A binder at this site faced a chemically mixed surface. An arginine and several polar groups needed partners or access to water, while nearby prolines, aromatic rings and aliphatic side chains offered nonpolar area to bury. The target was a KTSC domain-containing protein from Sporomusaceae, and the binder was an antibody Fv.

Target sequence: MDKTQNNLKRFSNISYNPTTYVLVITFEDGSSHRHPGISQTTHDALISAPSPEQYYQEQLEKIYPFQKVVK

Starting Fv: VH: EVQLQQSGAELVRAGSSVKMSCKASGYTSTKYFFNWVKQRPGQGLEWIGYIYAKEDRIKYNEKFKGKTTLTVDKSSSTAYMQLRSLTSEDSAVYFCARDLDPNEPGDTHYWGQGTTLTVSS VL: DISMTQGTSSLSARLGDRVTISCRASQDIWNFLNWYQQKPDGTVSLLIYYANNLASGVPSRFSGSGSGTDYSLTISTLEQEDIATYFCQQFDDFPRTFGGGTKLEIK

Nothing was measured at the bench; every structure and outcome here was a computational prediction. Residues were numbered sequentially along each chain, without an antibody numbering scheme. Each round's edits were made on the template, the best design up to that point, and judged against it.

At the start, light Trp30 and Phe32 lay against target Arg34, which formed a salt bridge with light Asp92. Light Phe32 also covered target Pro36, Phe66 and Gln67, while the heavy chain gathered around target Ile63 and Tyr64.

Round 1, heavy G106N + light W30Y, underperformed in silico. Light Trp30 had rested on target Arg34, whereas heavy Gly106, in CDR-H3, had no lasting contact. The variant could not be placed reliably, so the cost could have come from the smaller ring, the loss of glycine's flexibility, or both.

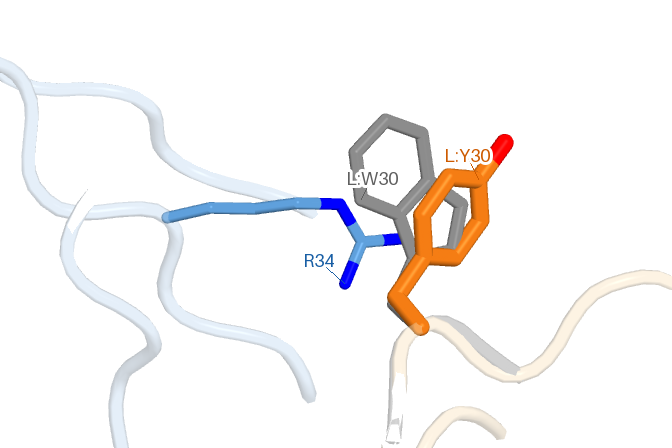
Light W30Y beside target Arg34, overlaid on the earlier pose, with the old side chain gray, the new one orange and target residues blue. Only one of the repeated predictions is pictured each time, with dashes for its possible hydrogen bonds; only those that persist from model to model count as bonds in the text.

In round 2, heavy E104S + light W30Y + D93V + F94Y made predicted binding much stronger. The pose shifted. Light Tyr30 kept target Arg34, reached Val69 and made a hydrogen bond involving backbone with Gln67. In CDR-L3, light Val93 settled against target Thr20 and Val22, where aspartate had only grazed Thr20 and Tyr21. Light Tyr94 left target Gly37 for Thr20 and Tyr21, pairing its backbone with that of Thr20.

Heavy Ser104, like the glutamate before it, made no steady contact. Heavy Arg57 gained hydrogen bonds to target Ser39 and Thr42, and heavy Lys59 to the Thr19 backbone, while heavy Lys31 and Phe33 lost their packing around target Ile63. Valine plausibly suited its methyl-bearing neighbors better than a carboxylate had, though no edit was isolated. This design became the template.

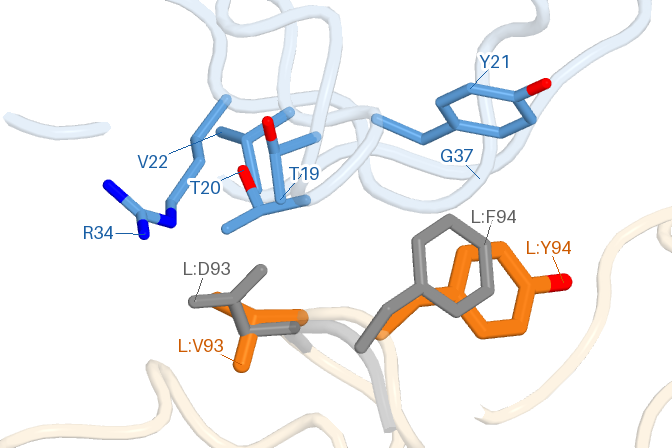
Light F94Y + D93V near target Thr20, Tyr21 and Val22, with the old binder overlaid on the new pose.

Round 3, heavy K59F + N103E + light D92W, was far less likely to bind, by the model, and had no dependable pose. The edits removed the groups that bonded heavy Lys59 to target Thr19 and light Asp92 to target Arg34, and neither aromatic ring could be expected to replace them. Heavy Asn103 had only brushed target Lys62.

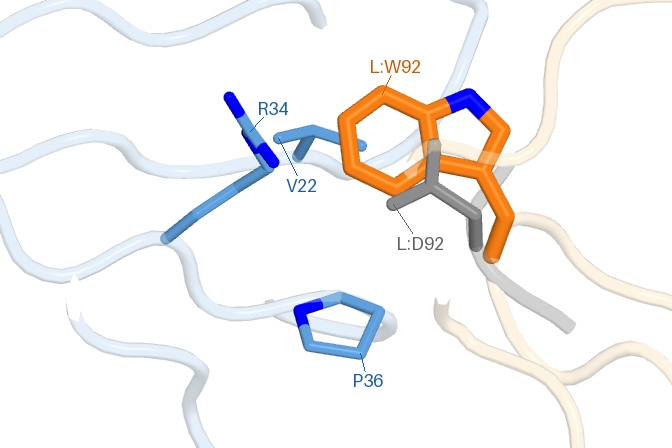
Light D92W with target Val22, Arg34 and Pro36.

Round 4, heavy R57L + N103I + light F32W + D92S, was predicted to destabilize the complex severely. No trustworthy geometry emerged. Leucine could not keep the hydrogen bonds of heavy Arg57, serine lacked the charge to pair with target Arg34, and tryptophan may have crowded the space light Phe32 occupied against target Pro36 and Phe66.

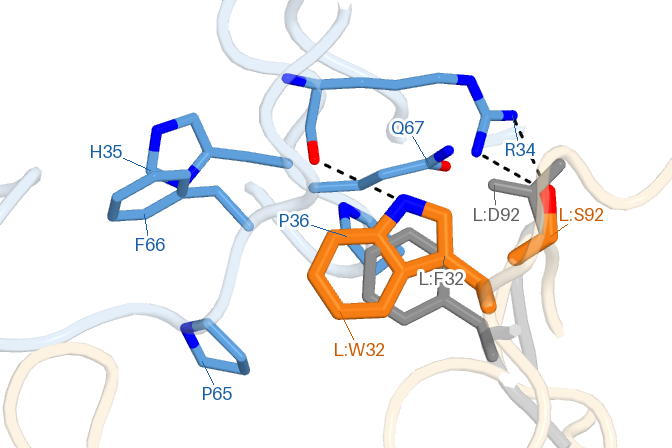
Light F32W + D92S with target Arg34, Pro36, Phe66 and Gln67.

For round 5, heavy R57D + I58T + N103P + light F91Y, the predicted effect was strongly negative. Only heavy Arg57 had been well engaged, with target Ser39 and Thr42; light Phe91 had merely skimmed target Pro36. Proline might have strained CDR-H3, but with placement uncertain, no single cause could be identified.

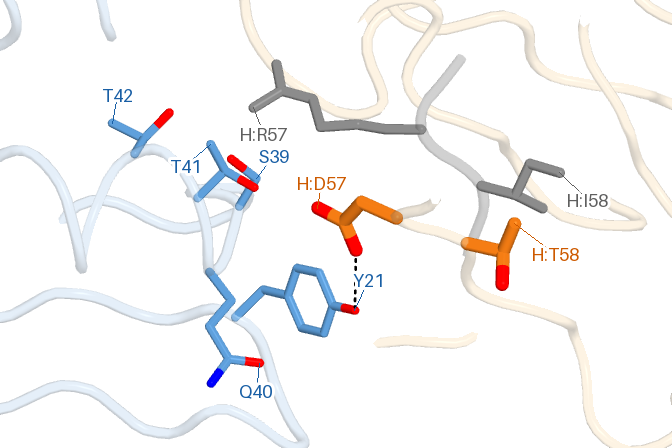
Heavy R57D + I58T with target Tyr21, Ser39 and Thr42.

With heavy Y50D + light D92F + V93L + Y94L in round 6, predicted binding was much weaker. Heavy Tyr50 had sat just within reach of target Tyr21. The light edits removed the salt bridge and reshaped both side chains lying along target Thr20 to Val22. The model found no convincing arrangement, suggesting that nonpolar character alone was insufficient in CDR-L3.

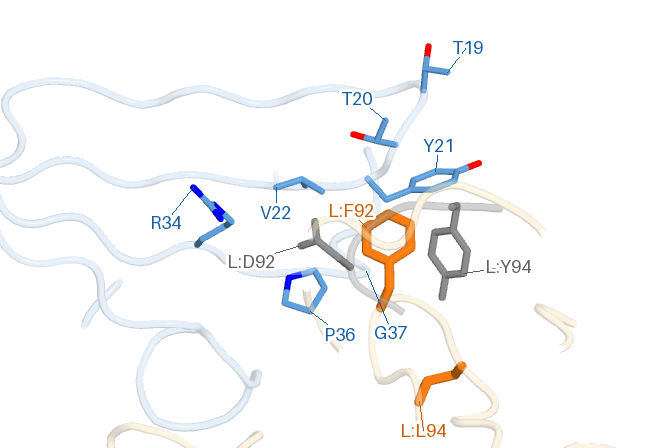
Light D92F + Y94L with target Thr20, Tyr21 and Arg34.

Round 7, light Y30F + F32Y + D92E, underperformed badly in silico. These chemically modest changes removed a hydroxyl, added another and lengthened an acid, all at residues touching target Arg34. Although the negative charge remained, the pose became unreliable, which hinted that this cluster needed precise geometry.

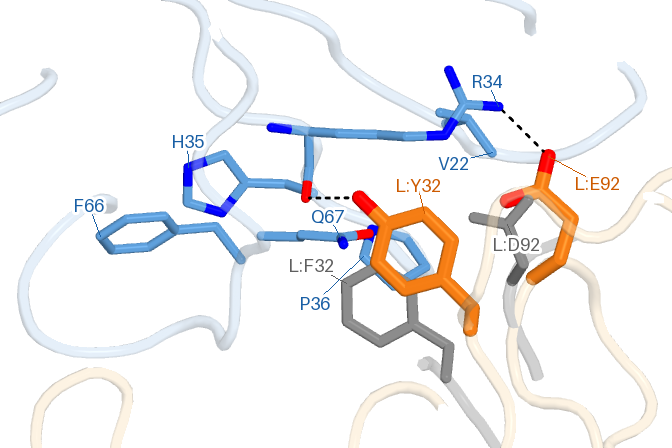
Light F32Y + D92E with target Arg34, Pro36 and Phe66.

Round 8, heavy P105I + light Y50G, outperformed the template in silico and replaced it. Heavy Ile105 lightly touched target Ile63 and Pro65, where proline had made no lasting contact, while light Gly50 gave up a faint contact with Pro65. Light Tyr30 gained packing against target Gln67, but heavy Arg57 lost its hydrogen bonds and heavy Pro102 lost target Ile63. Isoleucine's nonpolar reach may have helped, although these contacts did not clearly explain the gain.

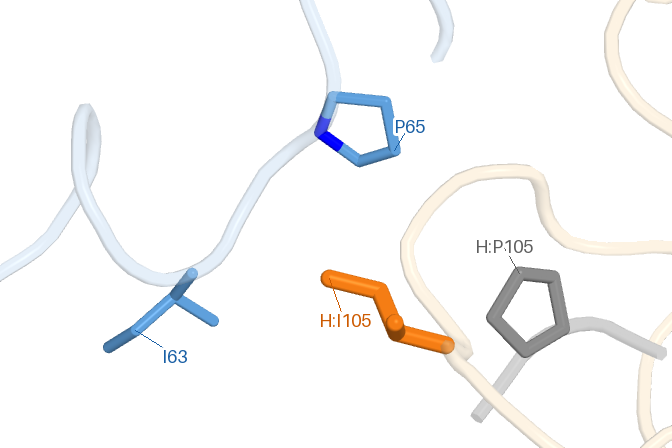
Heavy P105I with target Ile63 and Pro65.

Round 9, heavy K59D + light Y30I + F32L + D92S, left the Fv much less likely to bind, by the model. Its position on the target was unresolved. Both light-chain rings around target Arg34 and Gln67 were gone, along with the salt bridge and the amine that bonded to target Thr19. Any of those losses could have mattered.

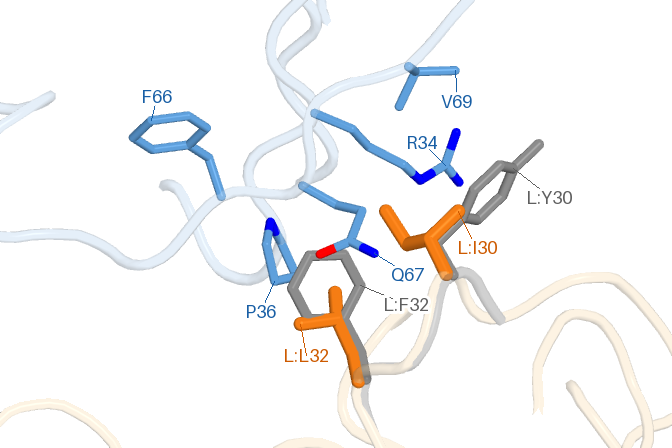
Light F32L + Y30I overlaid on the earlier pose, with target Arg34, Pro36, Phe66, Gln67 and Val69.

Round 10, heavy R57D + D107A + light G50Y, was predicted to stabilize the complex. The restored light Tyr50 lay against target Pro65, a favorable pairing of aromatic and proline rings, and heavy Pro102 regained target Ile63. Heavy Arg57 had by then only grazed target Ser39 and Thr41, and neither heavy Asp57 nor Ala107 made steady contact. R57D had also appeared in round 5, so it was evidently tolerable in at least this setting. All three edits entered the template, with no way to divide the credit.

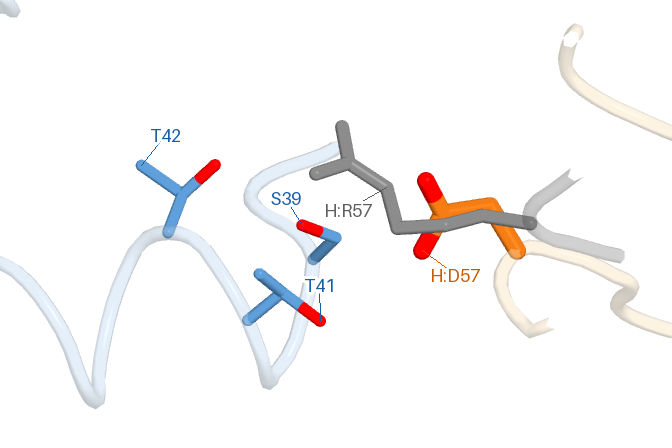
Heavy R57D with target Ser39, Thr41 and Thr42.

In round 11, heavy D57L + P102D + light D92W + Y94R had a large negative predicted effect. Charges replaced heavy Pro102, which had touched target Ile63 and Tyr64, and light Tyr94, which had lain on target Thr20 and Tyr21. Burying charge there would probably be costly, and the salt bridge was removed too. The modelled pose was too uncertain to check this.

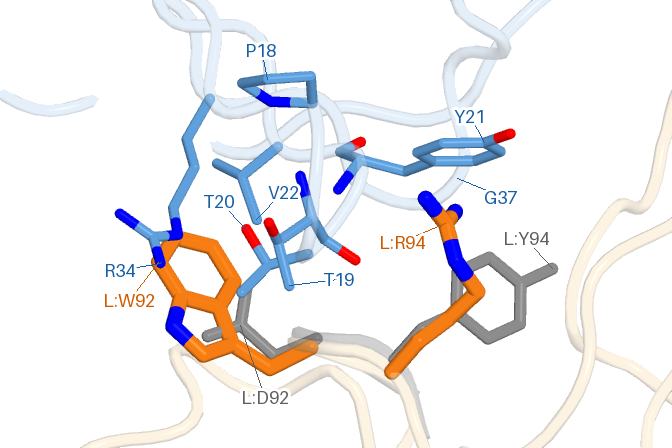
Light D92W + Y94R overlaid on the earlier pose, with target Thr20, Tyr21 and Arg34.

Predicted binding was far weaker for round 12, light Y30D + F32Y + D92N + V93G. Asparagine kept roughly the shape of light Asp92 without its charge, while aspartate and glycine stripped away surface that had covered target Val69 and Val22. No credible pose remained, so a new acid near target Arg34 did not rescue this combination.

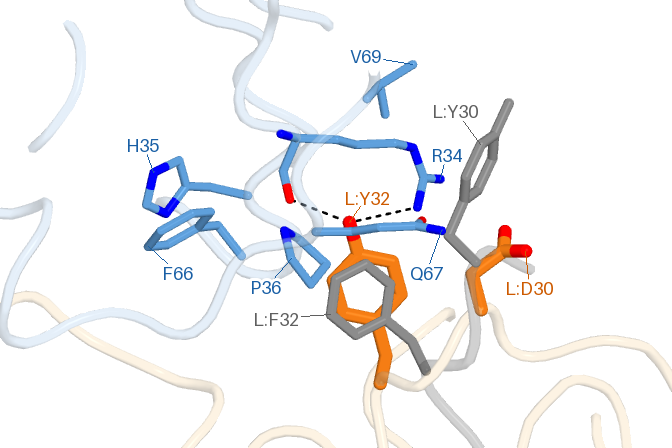
Light F32Y + Y30D with target Arg34, Phe66, Gln67 and Val69.

Round 13, heavy Y50S + I105G + light F32M + F91W, fell far short of the template in silico. Light Met32 kept phenylalanine's partners, and light Trp91 added target Pro65 to Pro36. However, heavy Gly105 lost isoleucine's contact with target Tyr64, and heavy Ser50 no longer reached Tyr21. The heavy Lys59 hydrogen bond disappeared, as did light Tyr50's contact with target Pro65 and light Val93's with Val22. New contacts with target Gly37 and Ser39 apparently did not compensate.

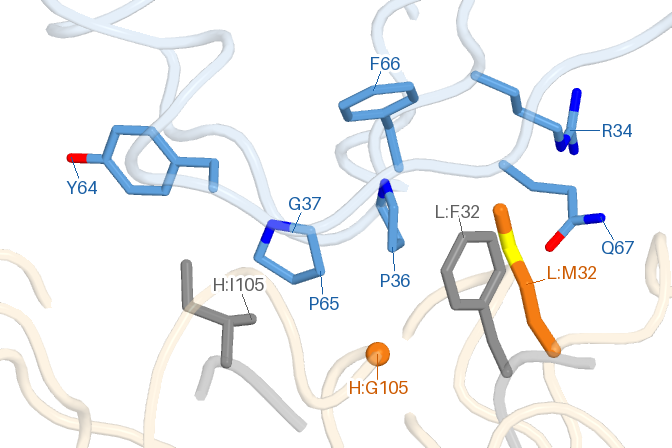
Light F32M + heavy I105G with target Pro36, Tyr64, Pro65 and Phe66.

Round 14, heavy I105F + light N31S + F32L, was predicted to destabilize the complex greatly. Heavy Phe105 left target Tyr64 for Pro36, Gly37 and Pro65, while light Leu32 kept target Pro36 and Gln67 but lost Phe66. Light Ser31 skimmed Gln67 as asparagine had. Contact with the target's two aromatic residues may have been worth more than the area gained.

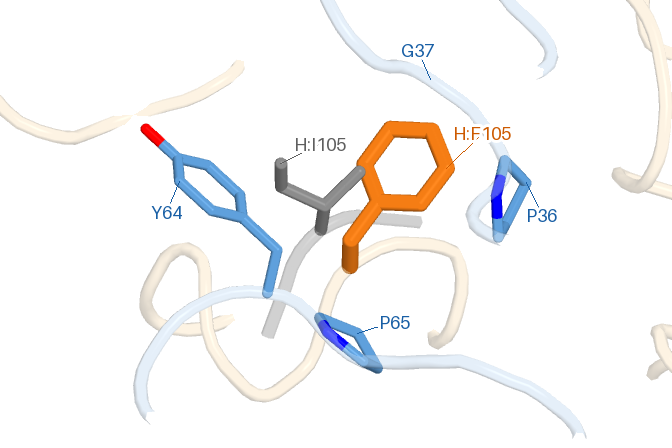
Heavy I105F with target Pro36, Gly37, Tyr64 and Pro65.

Round 15, heavy Y50W + P102L + light F32Y, was much less likely to bind, by the model, which could not settle on a placement. Each edit added bulk, at positions facing target Tyr21, Ile63 and Tyr64, and Pro36 and Phe66, respectively. Crowding was plausible, as was a loosening of CDR-H3 without its proline.

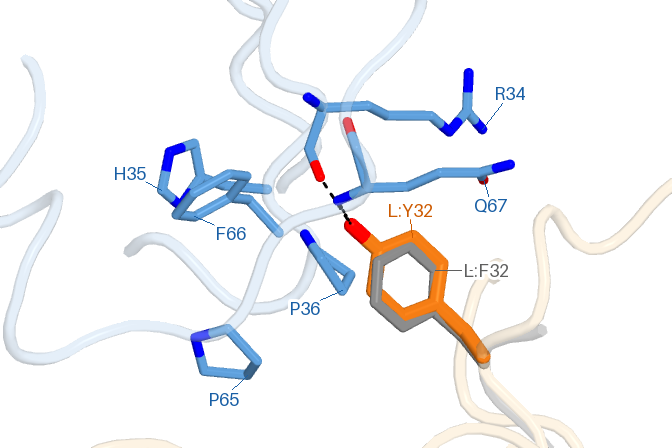
Light F32Y with target Pro36, Phe66 and Gln67.

In round 16, heavy F33D + light A51T underperformed by a wide margin in silico. Neither position steadily touched the target before or after, yet heavy Lys59 lost its hydrogen bond to target Thr19. The effect was presumably indirect, perhaps through lost support for the binding loops.

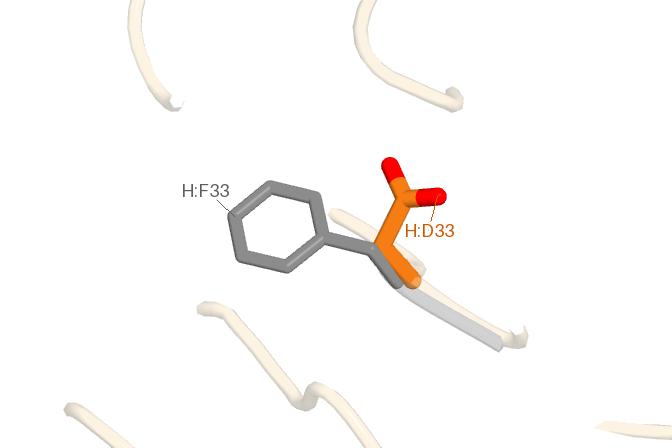
Heavy F33D, with the old binder overlaid on the new pose and no target residue close enough to draw.

For round 17, heavy N103P + light Y30F + D92Y + Y94F, predicted binding dropped sharply. Heavy Asn103 had only brushed target Ile63. Light positions 30 and 94 kept their rings and lost just their hydroxyls, leaving the missing salt bridge and the new proline as likelier causes, though there was no reliable pose to confirm this.

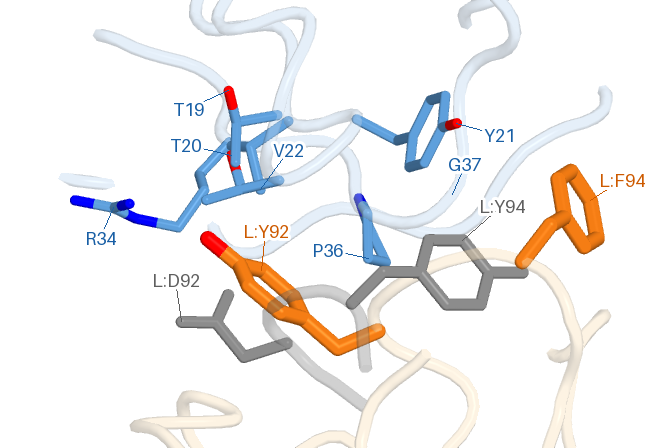
Light D92Y + Y94F with target Thr20, Tyr21 and Arg34.

Round 18, heavy A53P + G106N, had a negative predicted effect. Neither position made steady target contact in either design. Light Phe32 regained target Arg34, but heavy Pro102 lost target Ile63 and heavy Ile105 lost Tyr64. G106N had also accompanied the decline in round 1, so glycine may have helped shape CDR-H3, though it was never edited alone.

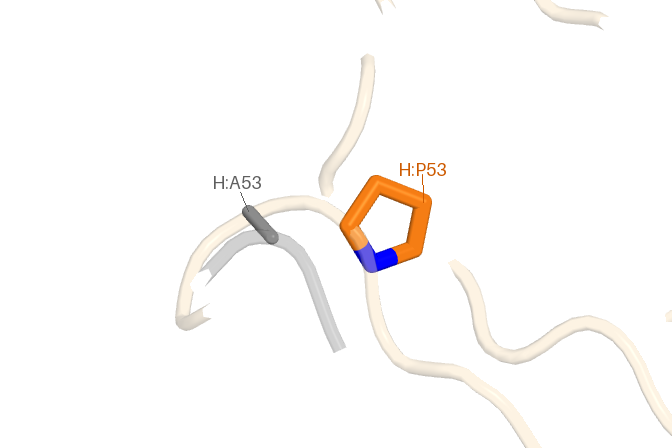
Heavy A53P, with no target residue near enough to draw.

The best design overall came from round 10. It carried heavy R57D + E104S + P105I + D107A and light W30Y + D93V + F94Y, had a confidently modelled interface, and far outperformed the starting Fv in silico.

Final Fv: VH: EVQLQQSGAELVRAGSSVKMSCKASGYTSTKYFFNWVKQRPGQGLEWIGYIYAKEDDIKYNEKFKGKTTLTVDKSSSTAYMQLRSLTSEDSAVYFCARDLDPNSIGATHYWGQGTTLTVSS VL: DISMTQGTSSLSARLGDRVTISCRASQDIYNFLNWYQQKPDGTVSLLIYYANNLASGVPSRFSGSGSGTDYSLTISTLEQEDIATYFCQQFDVYPRTFGGGTKLEIK

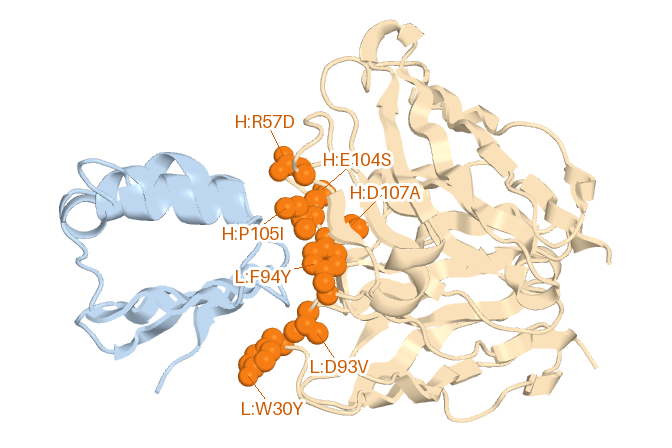
The final complex, with the target pale blue, the binder pale orange and side chains that differ from the start shown as orange spheres.

The predictions favored an interface carried mainly by the light chain. Target Arg34 was best served by a short acid, light Asp92, beside light Tyr30, whose ring also reached target Gln67 and Val69. Target Pro36 and Phe66 suited the plain ring of light Phe32, with light Phe91 also on Pro36 and light Tyr50 on Pro65. Along target Thr19 to Val22, the preferred set was a compact nonpolar light Val93, an aromatic light Tyr94 with its backbone paired to Thr20, and a hydrogen-bond donor at heavy Lys59. Nonpolar heavy Pro102 and Ile105 covered target Ile63 and Tyr64.

The predictions argued against replacing light Asp92 or Phe32, even conservatively, since every variant that did so fared far worse. They also discouraged new charges at the nonpolar contacts and counseled care with possible loop supports such as heavy Phe33 and Gly106. Because edits always came in groups, these preferences were inferences from combinations.